# An antibody Fv against a helix and loop of a DksA-type protein

The starting design was an antibody Fv modelled against a DksA C4-type domain-containing protein from Actinomycetota, where it sat across the end of a helix and the loop that follows.

Target sequence: MEAARARSLLEAERAEIQSLLAELASVGGEDRDAERETGDKADSANPLSAEGVDDAVVESLRDRLTAIERAEKRLQDGIFGLSVRSRTPIPDERLEAMPTAELTVEEASEQP

Starting design: VH: EVTLKESGPALVKPTQTLTLTCTFSGFSLLKYLLAVGWIRQPPGKALEWLANIEWDDRKVYNPSLKNRLTISKDTSKNQVVLTMTNMDPVDTATYYCARDEKLALDVWGQGTMVTVSS VL: DIQMTQSPSSLSASVGDRVTITCLASEDVDKFVAWYQQKPGKAPKLLIYAASNLQSGVPSRFSGSGSGTDYTLTISSLQPEDFATYYCQQGLSWPGTFGGGTKVEIK

This is the structural model for those sequences.
Amino acid sequence: MEAARARSLLEAERAEIQSLLAELASVGGEDRDAERETGDKADSANPLSAEGVDDAVVESLRDRLTAIERAEKRLQDGIFGLSVRSRTPIPDERLEAMPTAELTVEEASEQP
Amino acid sequence: EVTLKESGPALVKPTQTLTLTCTFSGFSLLKYLLAVGWIRQPPGKALEWLANIEWDDRKVYNPSLKNRLTISKDTSKNQVVLTMTNMDPVDTATYYCARDEKLALDVWGQGTMVTVSS
Amino acid sequence: DIQMTQSPSSLSASVGDRVTITCLASEDVDKFVAWYQQKPGKAPKLLIYAASNLQSGVPSRFSGSGSGTDYTLTISSLQPEDFATYYCQQGLSWPGTFGGGTKVEIK
Repeated sequence: MEAARARSLLEAERAEIQSLLAELASVGGEDRDAERETGDKADSANPLSAEGVDDAVVESLRDRLTAIERAEKRLQDGIFGLSVRSRTPIPDERLEAMPTAELTVEEASEQP
Repeated sequence: EVTLKESGPALVKPTQTLTLTCTFSGFSLLKYLLAVGWIRQPPGKALEWLANIEWDDRKVYNPSLKNRLTISKDTSKNQVVLTMTNMDPVDTATYYCARDEKLALDVWGQGTMVTVSS
Repeated sequence: DIQMTQSPSSLSASVGDRVTITCLASEDVDKFVAWYQQKPGKAPKLLIYAASNLQSGVPSRFSGSGSGTDYTLTISSLQPEDFATYYCQQGLSWPGTFGGGTKVEIK
């Protein structure tokens, strides 16, 4: 896969994730401000449940950003498109679908 | 500043086990995609790669020597250790440790000469 | 093992000459070739990684090229400090194999 294509795919995915994180942060902030301004903490009855679900979603999105950062380092180092385990090429069709892939499909399925 | 330094015996008798220590500074072997490798060079001859140990503790050996080699790391001491069993006079060489980054050996130690003779 | 056949084994050149050293891999190494310079009594020094990328601090007169099985190191204008032995290495497959070296002598 050409470096320019890989960079484009990673940039697009990063932008999507950053937009989602910004949206979730705005919603969380509004909930907290509404709680304080109204003084009705009990009627925000599921702030912990909403924050718990939002926290899990936020953590998942942050994990995806970390995977993007690792892929960007591989691209910068000139080793993008190789398995980090075997140094065998990852097929371009896999990288098109998952530009953050670190393993071939076969390698990724070898562990229980 | 990244540095590596080899230490170990200068003279080993045939059949003995060689133990070499690489002490490094300026990087951590826990950092993603870094590795430390061992390379040897017999006098007047080409370089020969021996083994690597990677950030995720994966170990890779030269297949022609794999039954004689063991590599390990102690990341708290910034050390990598190579053990080579059943030494023979043909193993006389300068032994280097080097950092592997970007699938290339970007920083090398000064090397240590090991002579194998009776 | 992927074998790296390096040529020539030695050469003599004058200061200012363009010098070309080649490496042939026994299999496609997908541009994962490094080039090293070694001066007598010293450890090797990385010049080029991934076939064509210049290592930081290396003079721009050094360049690398190639793909598949054929790789080249070029010194565009040889300097007196370039007297050394040069090695290629494939980094794609274990074991990472080195070429036999090219000794460059300055006339």

Numbering is sequential along each chain. Antibody residues are marked heavy or light, and all others belong to the target. The structures and the effect of each edit were inferred by computation, and none was measured.

On the helix side, heavy Tyr32 lay against Arg70 and hydrogen-bonded to Arg74 and nearby Glu102. Along the loop, light Phe32, light Leu92 and heavy Leu103 covered a nonpolar patch formed by Ile79 and Leu82, while heavy Leu33 and heavy Trp55 met Val84. Both chains converged on Arg87, which formed a salt bridge with heavy Asp100, hydrogen-bonded to the backbone of light Gly91, and touched heavy Leu103 and light Trp94.

## The heavy chain at Asp77 and Arg85

In round 1, heavy K102S gave a predicted binder about equivalent to the starting design, which remained the baseline. This CDR-H3 lysine had rested against Asp77, whereas serine found no steady partner. The pose shifted: heavy Glu54 and heavy Asp56 formed salt bridges with Arg85, and light Phe32 reached Arg87. Meanwhile heavy Trp55 left Val84, and the hydrogen bonds from heavy Tyr32 to Arg74 and from heavy Arg58 to the Arg85 backbone disappeared. Gains and losses may have cancelled.

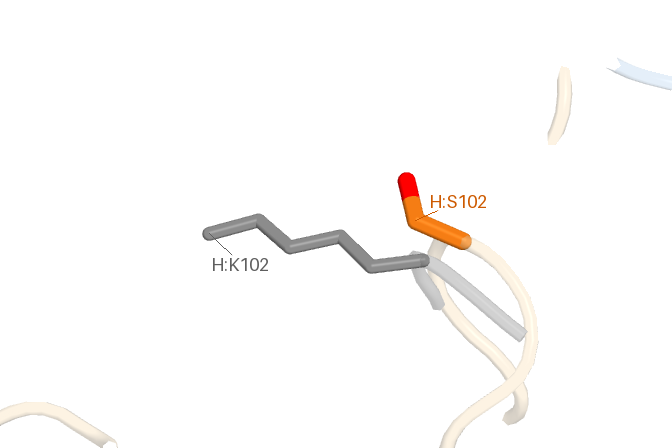
Heavy K102S, with the old binder laid onto the new pose, the old side chain gray and the new one orange; target residues, blue in close-ups, are here too distant to be drawn. In every panel, a dashed line is a polar contact in that particular model; some don't hold up in repeat predictions, and the text doesn't count them.

With heavy R58Y in round 2, the predicted interaction was strengthened, and the variant became the baseline. Tyrosine kept this CDR-H2 position against Arg85, though without the backbone hydrogen bond. Heavy Asp56 gained a salt bridge to Arg85, and heavy Glu101 lost both its bridge to Lys73 and its unfavorable closeness to Asp77. Removing a positive charge from beside a target arginine plausibly eased repulsion while preserving a flat contact surface.

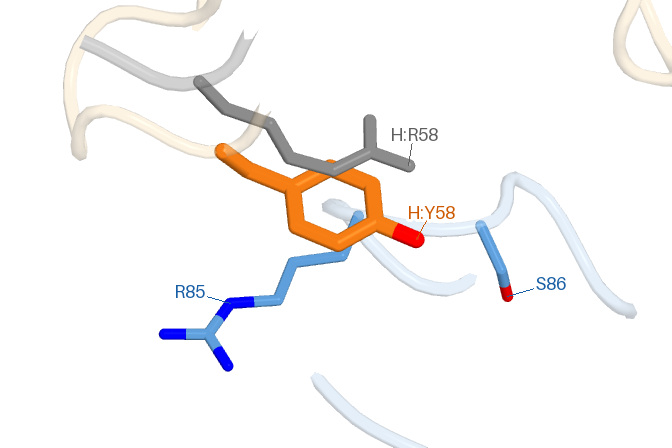
Heavy R58Y beside target Arg85 and Ser86.

## The light chain along the target loop

In round 3, the affinity predicted for light W94E trailed that of the baseline. The CDR-L3 tryptophan had by now spanned Ser86 and Arg87 and hydrogen-bonded to the Arg85 backbone. Glutamate touched only Arg87, forming a salt bridge, and light Leu92 lost Leu82. The added charge pair apparently could not repay the loss of the broad indole ring.

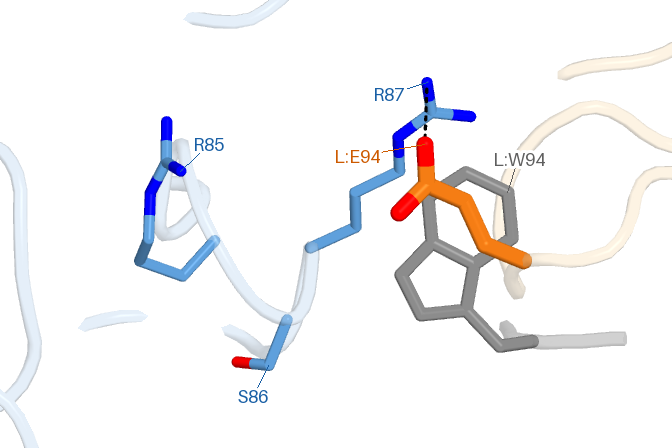
Light W94E with target Arg85, Ser86 and Arg87.

Light F32S, in round 4, appeared detrimental to modelled binding. The CDR-L1 phenylalanine had covered Ile79 and Leu82, and serine made no lasting contact. A short polar side chain probably left these hydrophobic residues less buried.

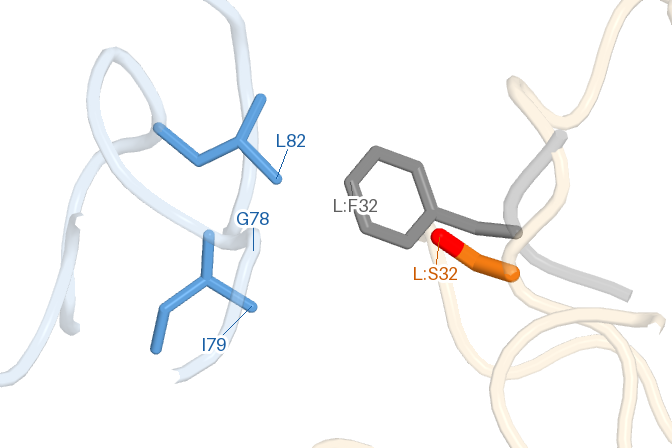
Light F32S near target Gly78, Ile79 and Leu82.

The light L92D variant of round 5 was predicted to associate far less readily than the baseline. Leucine in CDR-L3 had leaned on Leu82, but the variant could not be placed reliably, so its contacts were unknown. A carboxylate is costly to strip of water and would be expected to suit this nonpolar patch poorly.

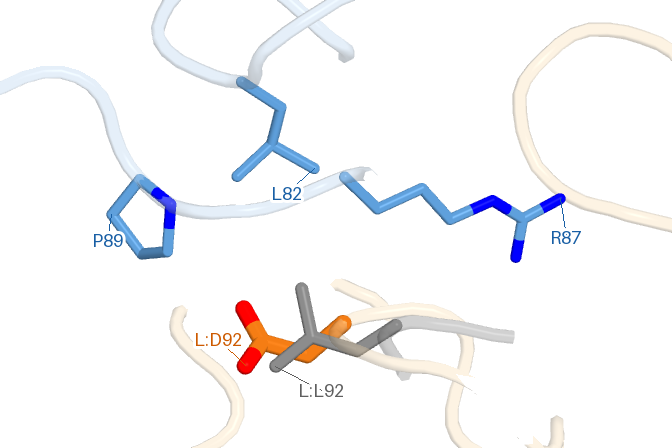
Light L92D with target Leu82, Arg87 and Pro89.

In round 6, light G96L made the Fv a far better predicted binder and was carried into the baseline. Glycine had made no steady target contact, and leucine only grazed Arg87, too little to explain so large a gain. The new side chain may have stiffened CDR-L3 or filled space between the two chains near that arginine.

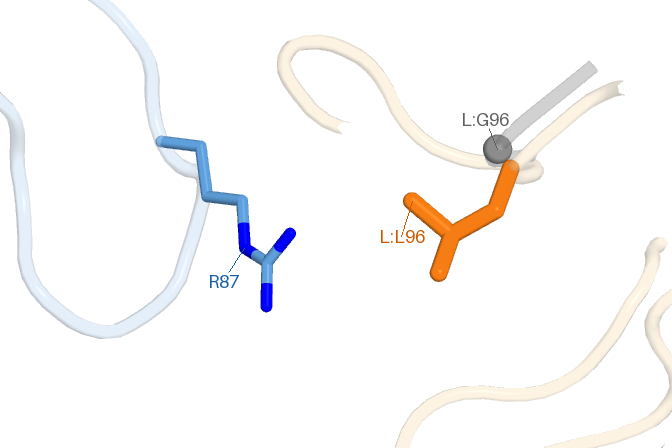
Light G96L next to target Arg87.

## CDR-H1 at the helix and CDR-L3 at the loop

With heavy Y32P in round 7, the computed interaction was greatly weakened. In the baseline, the tyrosine lay against Arg70, Lys73 and Glu102 and hydrogen-bonded to Arg74 and Glu102. The variant yielded no trustworthy pose. Proline offers neither an aromatic face nor a hydroxyl, and it may also have distorted CDR-H1.

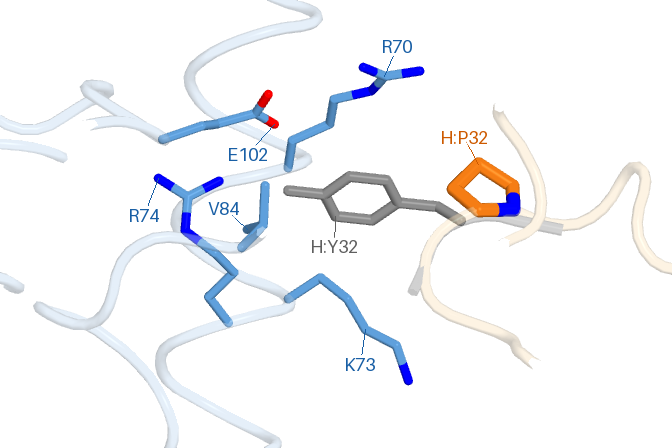
Heavy Y32P laid onto the earlier design's pose, with target Arg70, Lys73, Arg74 and Glu102.

In round 8, the expected affinity of heavy L33F fell far below that of the baseline. Leucine had fitted against Ile79 and Val84, whereas the phenylalanine variant had no dependable placement. Both residues are hydrophobic, so the larger, rigid ring was the likely difficulty.

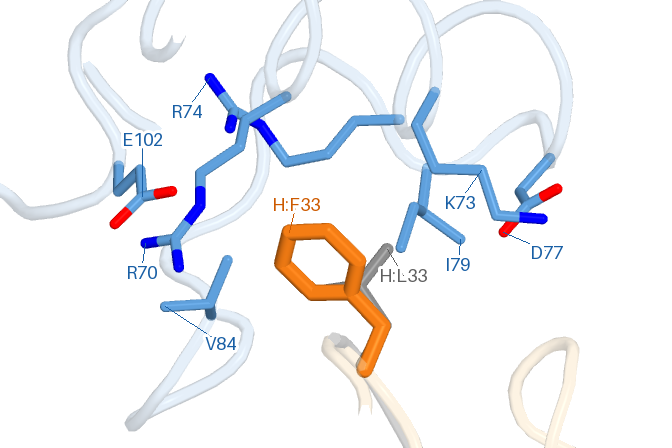
Heavy L33F laid onto the earlier design's pose, among target residues including Arg74, Ile79 and Val84.

Light L92F, in round 9, appeared strongly detrimental to predicted binding. The ring met Pro89 in place of Leu82. Elsewhere, heavy Asp56 lost its salt bridge to Arg85 and heavy Leu33 picked up Lys73. Together with the aspartate result, this suggested that light position 92 needed both the nonpolar character and the modest size of leucine.

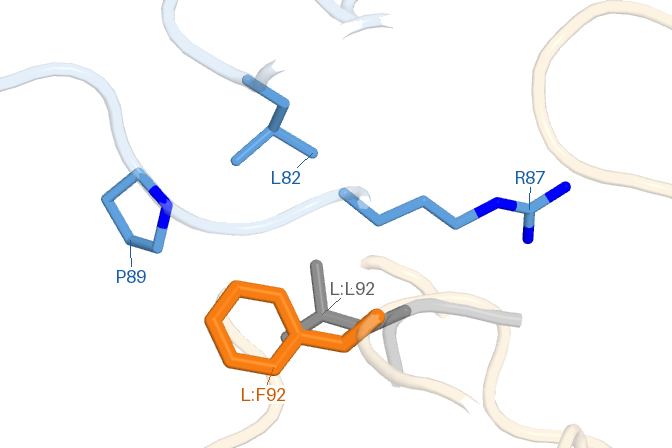
Light L92F with target Leu82, Arg87 and Pro89.

The light W94Y variant of round 10 was expected to associate less readily than the baseline. Tyrosine still covered Ser86 and Arg87, but it hydrogen-bonded to Arg87 where tryptophan had bonded to the Arg85 backbone. Heavy Leu33 again reached Lys73. An aromatic ring alone seemed insufficient, perhaps because the indole's size and the position of its NH matched this loop more closely.

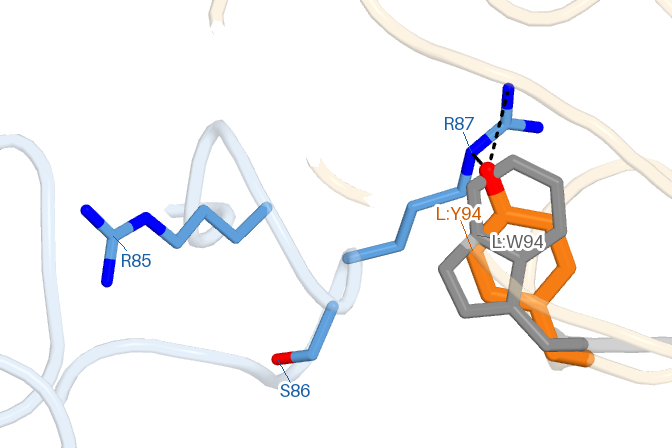
Light W94Y against target Arg85, Ser86 and Arg87.

In round 11, heavy Y32S made the Fv a far poorer predicted binder than the baseline, and its pose was uncertain. Serine retained a hydroxyl, but presumably on too short a side chain to reach Arg74 and Glu102 or to cover Arg70 and Lys73.

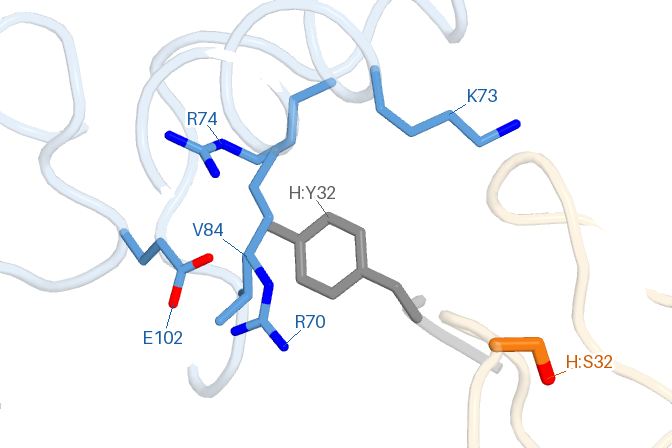
Heavy Y32S laid onto the earlier design's pose, with target Arg70, Lys73, Arg74 and Glu102.

With heavy Y32D in round 12, the modelled interaction was sharply weakened, and no reliable arrangement emerged. An acid might seem suited to a helix bearing Arg70, Lys73 and Arg74. However, aspartate lacks the reach and surface of tyrosine, and the site also held the like charge of Glu102.

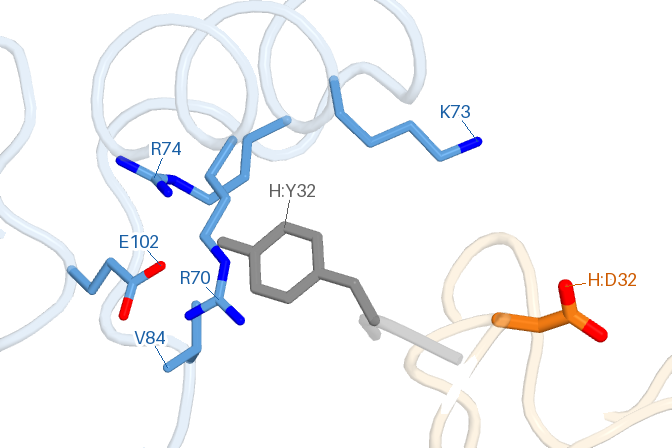
Heavy Y32D laid onto the earlier design's pose, with target Arg70, Lys73, Arg74 and Glu102.

In round 13, the affinity computed for light W94Q trailed the baseline's by a wide margin. Glutamine merely brushed Arg85 and Arg87, giving up the backbone hydrogen bond and the Ser86 contact. Lys73 lost heavy Tyr32 and met heavy Leu33 instead. Glutamate and tyrosine had each formed a polar bond to Arg87, which may explain their smaller losses, although glutamate was compared with an earlier baseline.

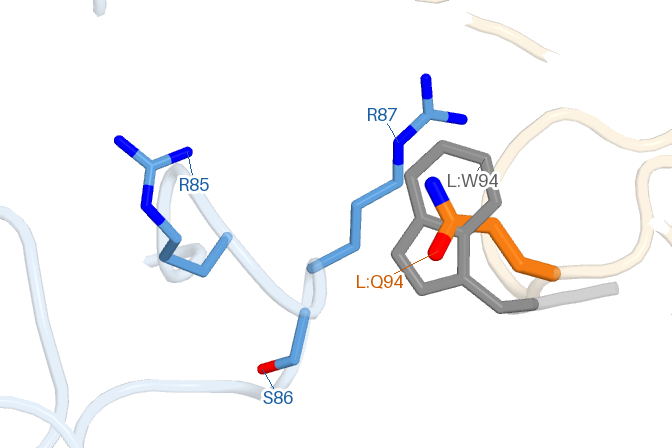
Light W94Q with target Arg85, Ser86 and Arg87.

## The Arg87 site, the helix face and the rim

Heavy D100E, in round 14, appeared beneficial to predicted binding and entered the baseline. Both acids formed a salt bridge from CDR-H3 to Arg87, and heavy Leu33 lost its contact with Val84, so the contacts did not account for the gain. The extra methylene may have let the carboxylate meet the arginine with less strain.

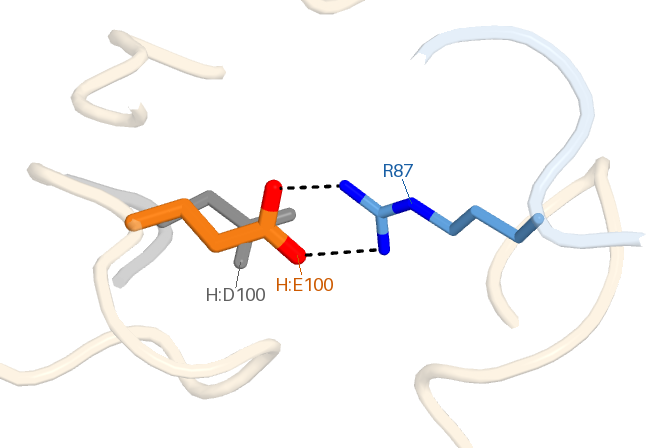
Heavy D100E facing target Arg87.

The heavy K31E variant of round 15 was predicted to associate about as readily as the baseline and was not kept. Neither side chain engaged the target steadily, although heavy Leu33 gained a contact with Arg74. This CDR-H1 position probably faced solvent, where a charge reversal mattered little.

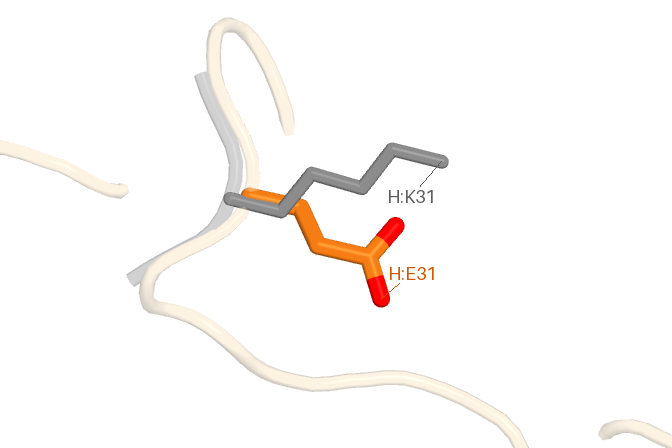
Heavy K31E, with no target residue near enough to be drawn.

In round 16, heavy Y32L made the Fv a much poorer predicted binder. Leucine still touched Arg70 and Lys73 but lost Arg74 and Glu102, hydrogen bonds included. Heavy Leu33 moved from Ile79 to Lys73 and Arg74, and heavy Tyr58 gained a hydrogen bond to the Arg85 backbone. Since neither nonpolar bulk nor a short polar group had sufficed, the site seemed to need the ring and its distal hydroxyl together.

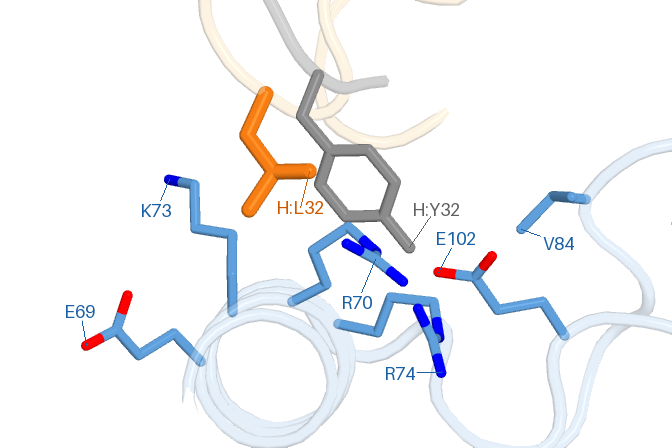
Heavy Y32L among target residues including Arg70, Lys73, Arg74 and Glu102.

With heavy K102Y in round 17, the predicted interaction was greatly weakened. Tyrosine exchanged the lysine's Asp77 contact for Arg74 and Ile79, and the pose shifted. Heavy Leu33 gained Val84 and Glu102, and heavy Glu54 bridged to Arg85, but heavy Tyr32 came away from Lys73 and Arg74. The bulky ring may have displaced it from the helix. The lost hydrogen bond to Arg74 was unlikely to be the whole cause, because heavy K102S had lost it too without a clear penalty.

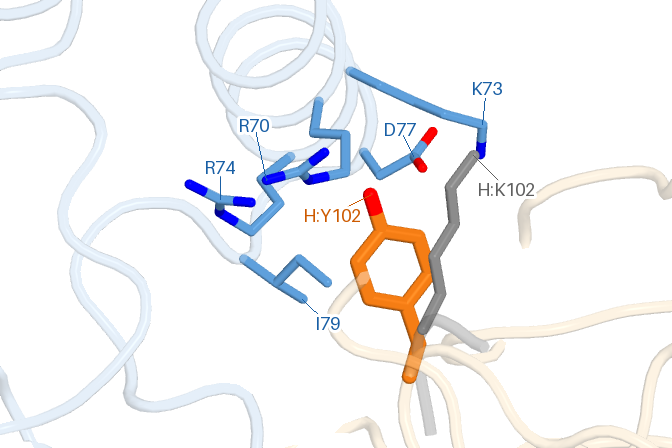
Heavy K102Y, with the old binder laid onto the new pose, near target residues including Arg74, Asp77 and Ile79.

In round 18, the affinity predicted for light N53S roughly equalled that of the baseline, which stayed unchanged. Neither asparagine nor serine made a steady target contact, consistent with this CDR-L2 position lying outside the interface.

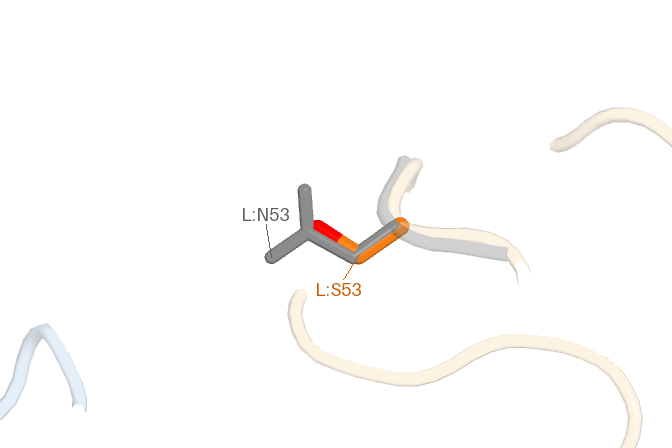
Light N53S, with no target residue near enough to be drawn.

## The interface as a whole

The best design of the series carried heavy R58Y + heavy D100E + light G96L. It was predicted to bind far better than the starting design, and its interface was modelled with confidence.

Final design: VH: EVTLKESGPALVKPTQTLTLTCTFSGFSLLKYLLAVGWIRQPPGKALEWLANIEWDDYKVYNPSLKNRLTISKDTSKNQVVLTMTNMDPVDTATYYCAREEKLALDVWGQGTMVTVSS VL: DIQMTQSPSSLSASVGDRVTITCLASEDVDKFVAWYQQKPGKAPKLLIYAASNLQSGVPSRFSGSGSGTDYTLTISSLQPEDFATYYCQQGLSWPLTFGGGTKVEIK

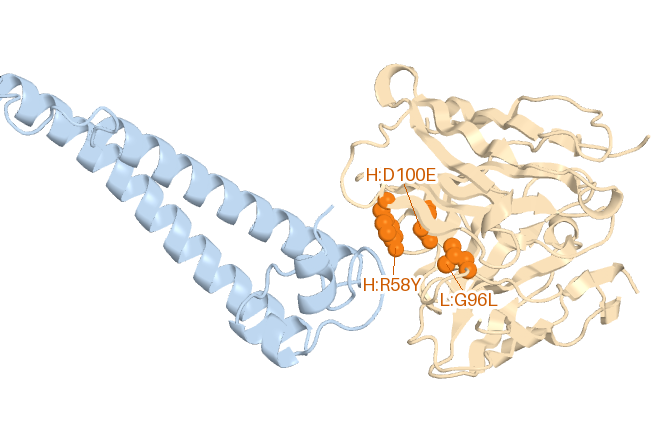
The whole final complex, with the target pale blue, the binder pale orange and the side chains that differ from the start as orange spheres.

At the helix, the predictions favored tyrosine at heavy position 32, lying against the basic side chains and hydrogen-bonding to Arg74 and Glu102. Along the loop, they favored tryptophan at light position 94 over Arg85 to Arg87, and well-fitted nonpolar residues around Ile79 and Leu82, namely light Phe32, light Leu92 and heavy Leu33. Arg85 was best served by neutral, aromatic heavy Tyr58 beside acidic heavy Asp56. Near Arg87, the longer acid was preferred at heavy position 100, as was leucine over glycine at light position 96.

The predictions disfavored every tested replacement of heavy Tyr32 or light Trp94, even acids that seemed to complement the target's charge. They also weighed against small polar or charged residues over the nonpolar patch, and against aromatic bulk at heavy positions 33 and 102 or light position 92. Heavy position 31 and light position 53 tolerated the edits tried, but within the interface the favored side chains matched the target in shape and reach as well as in chemistry.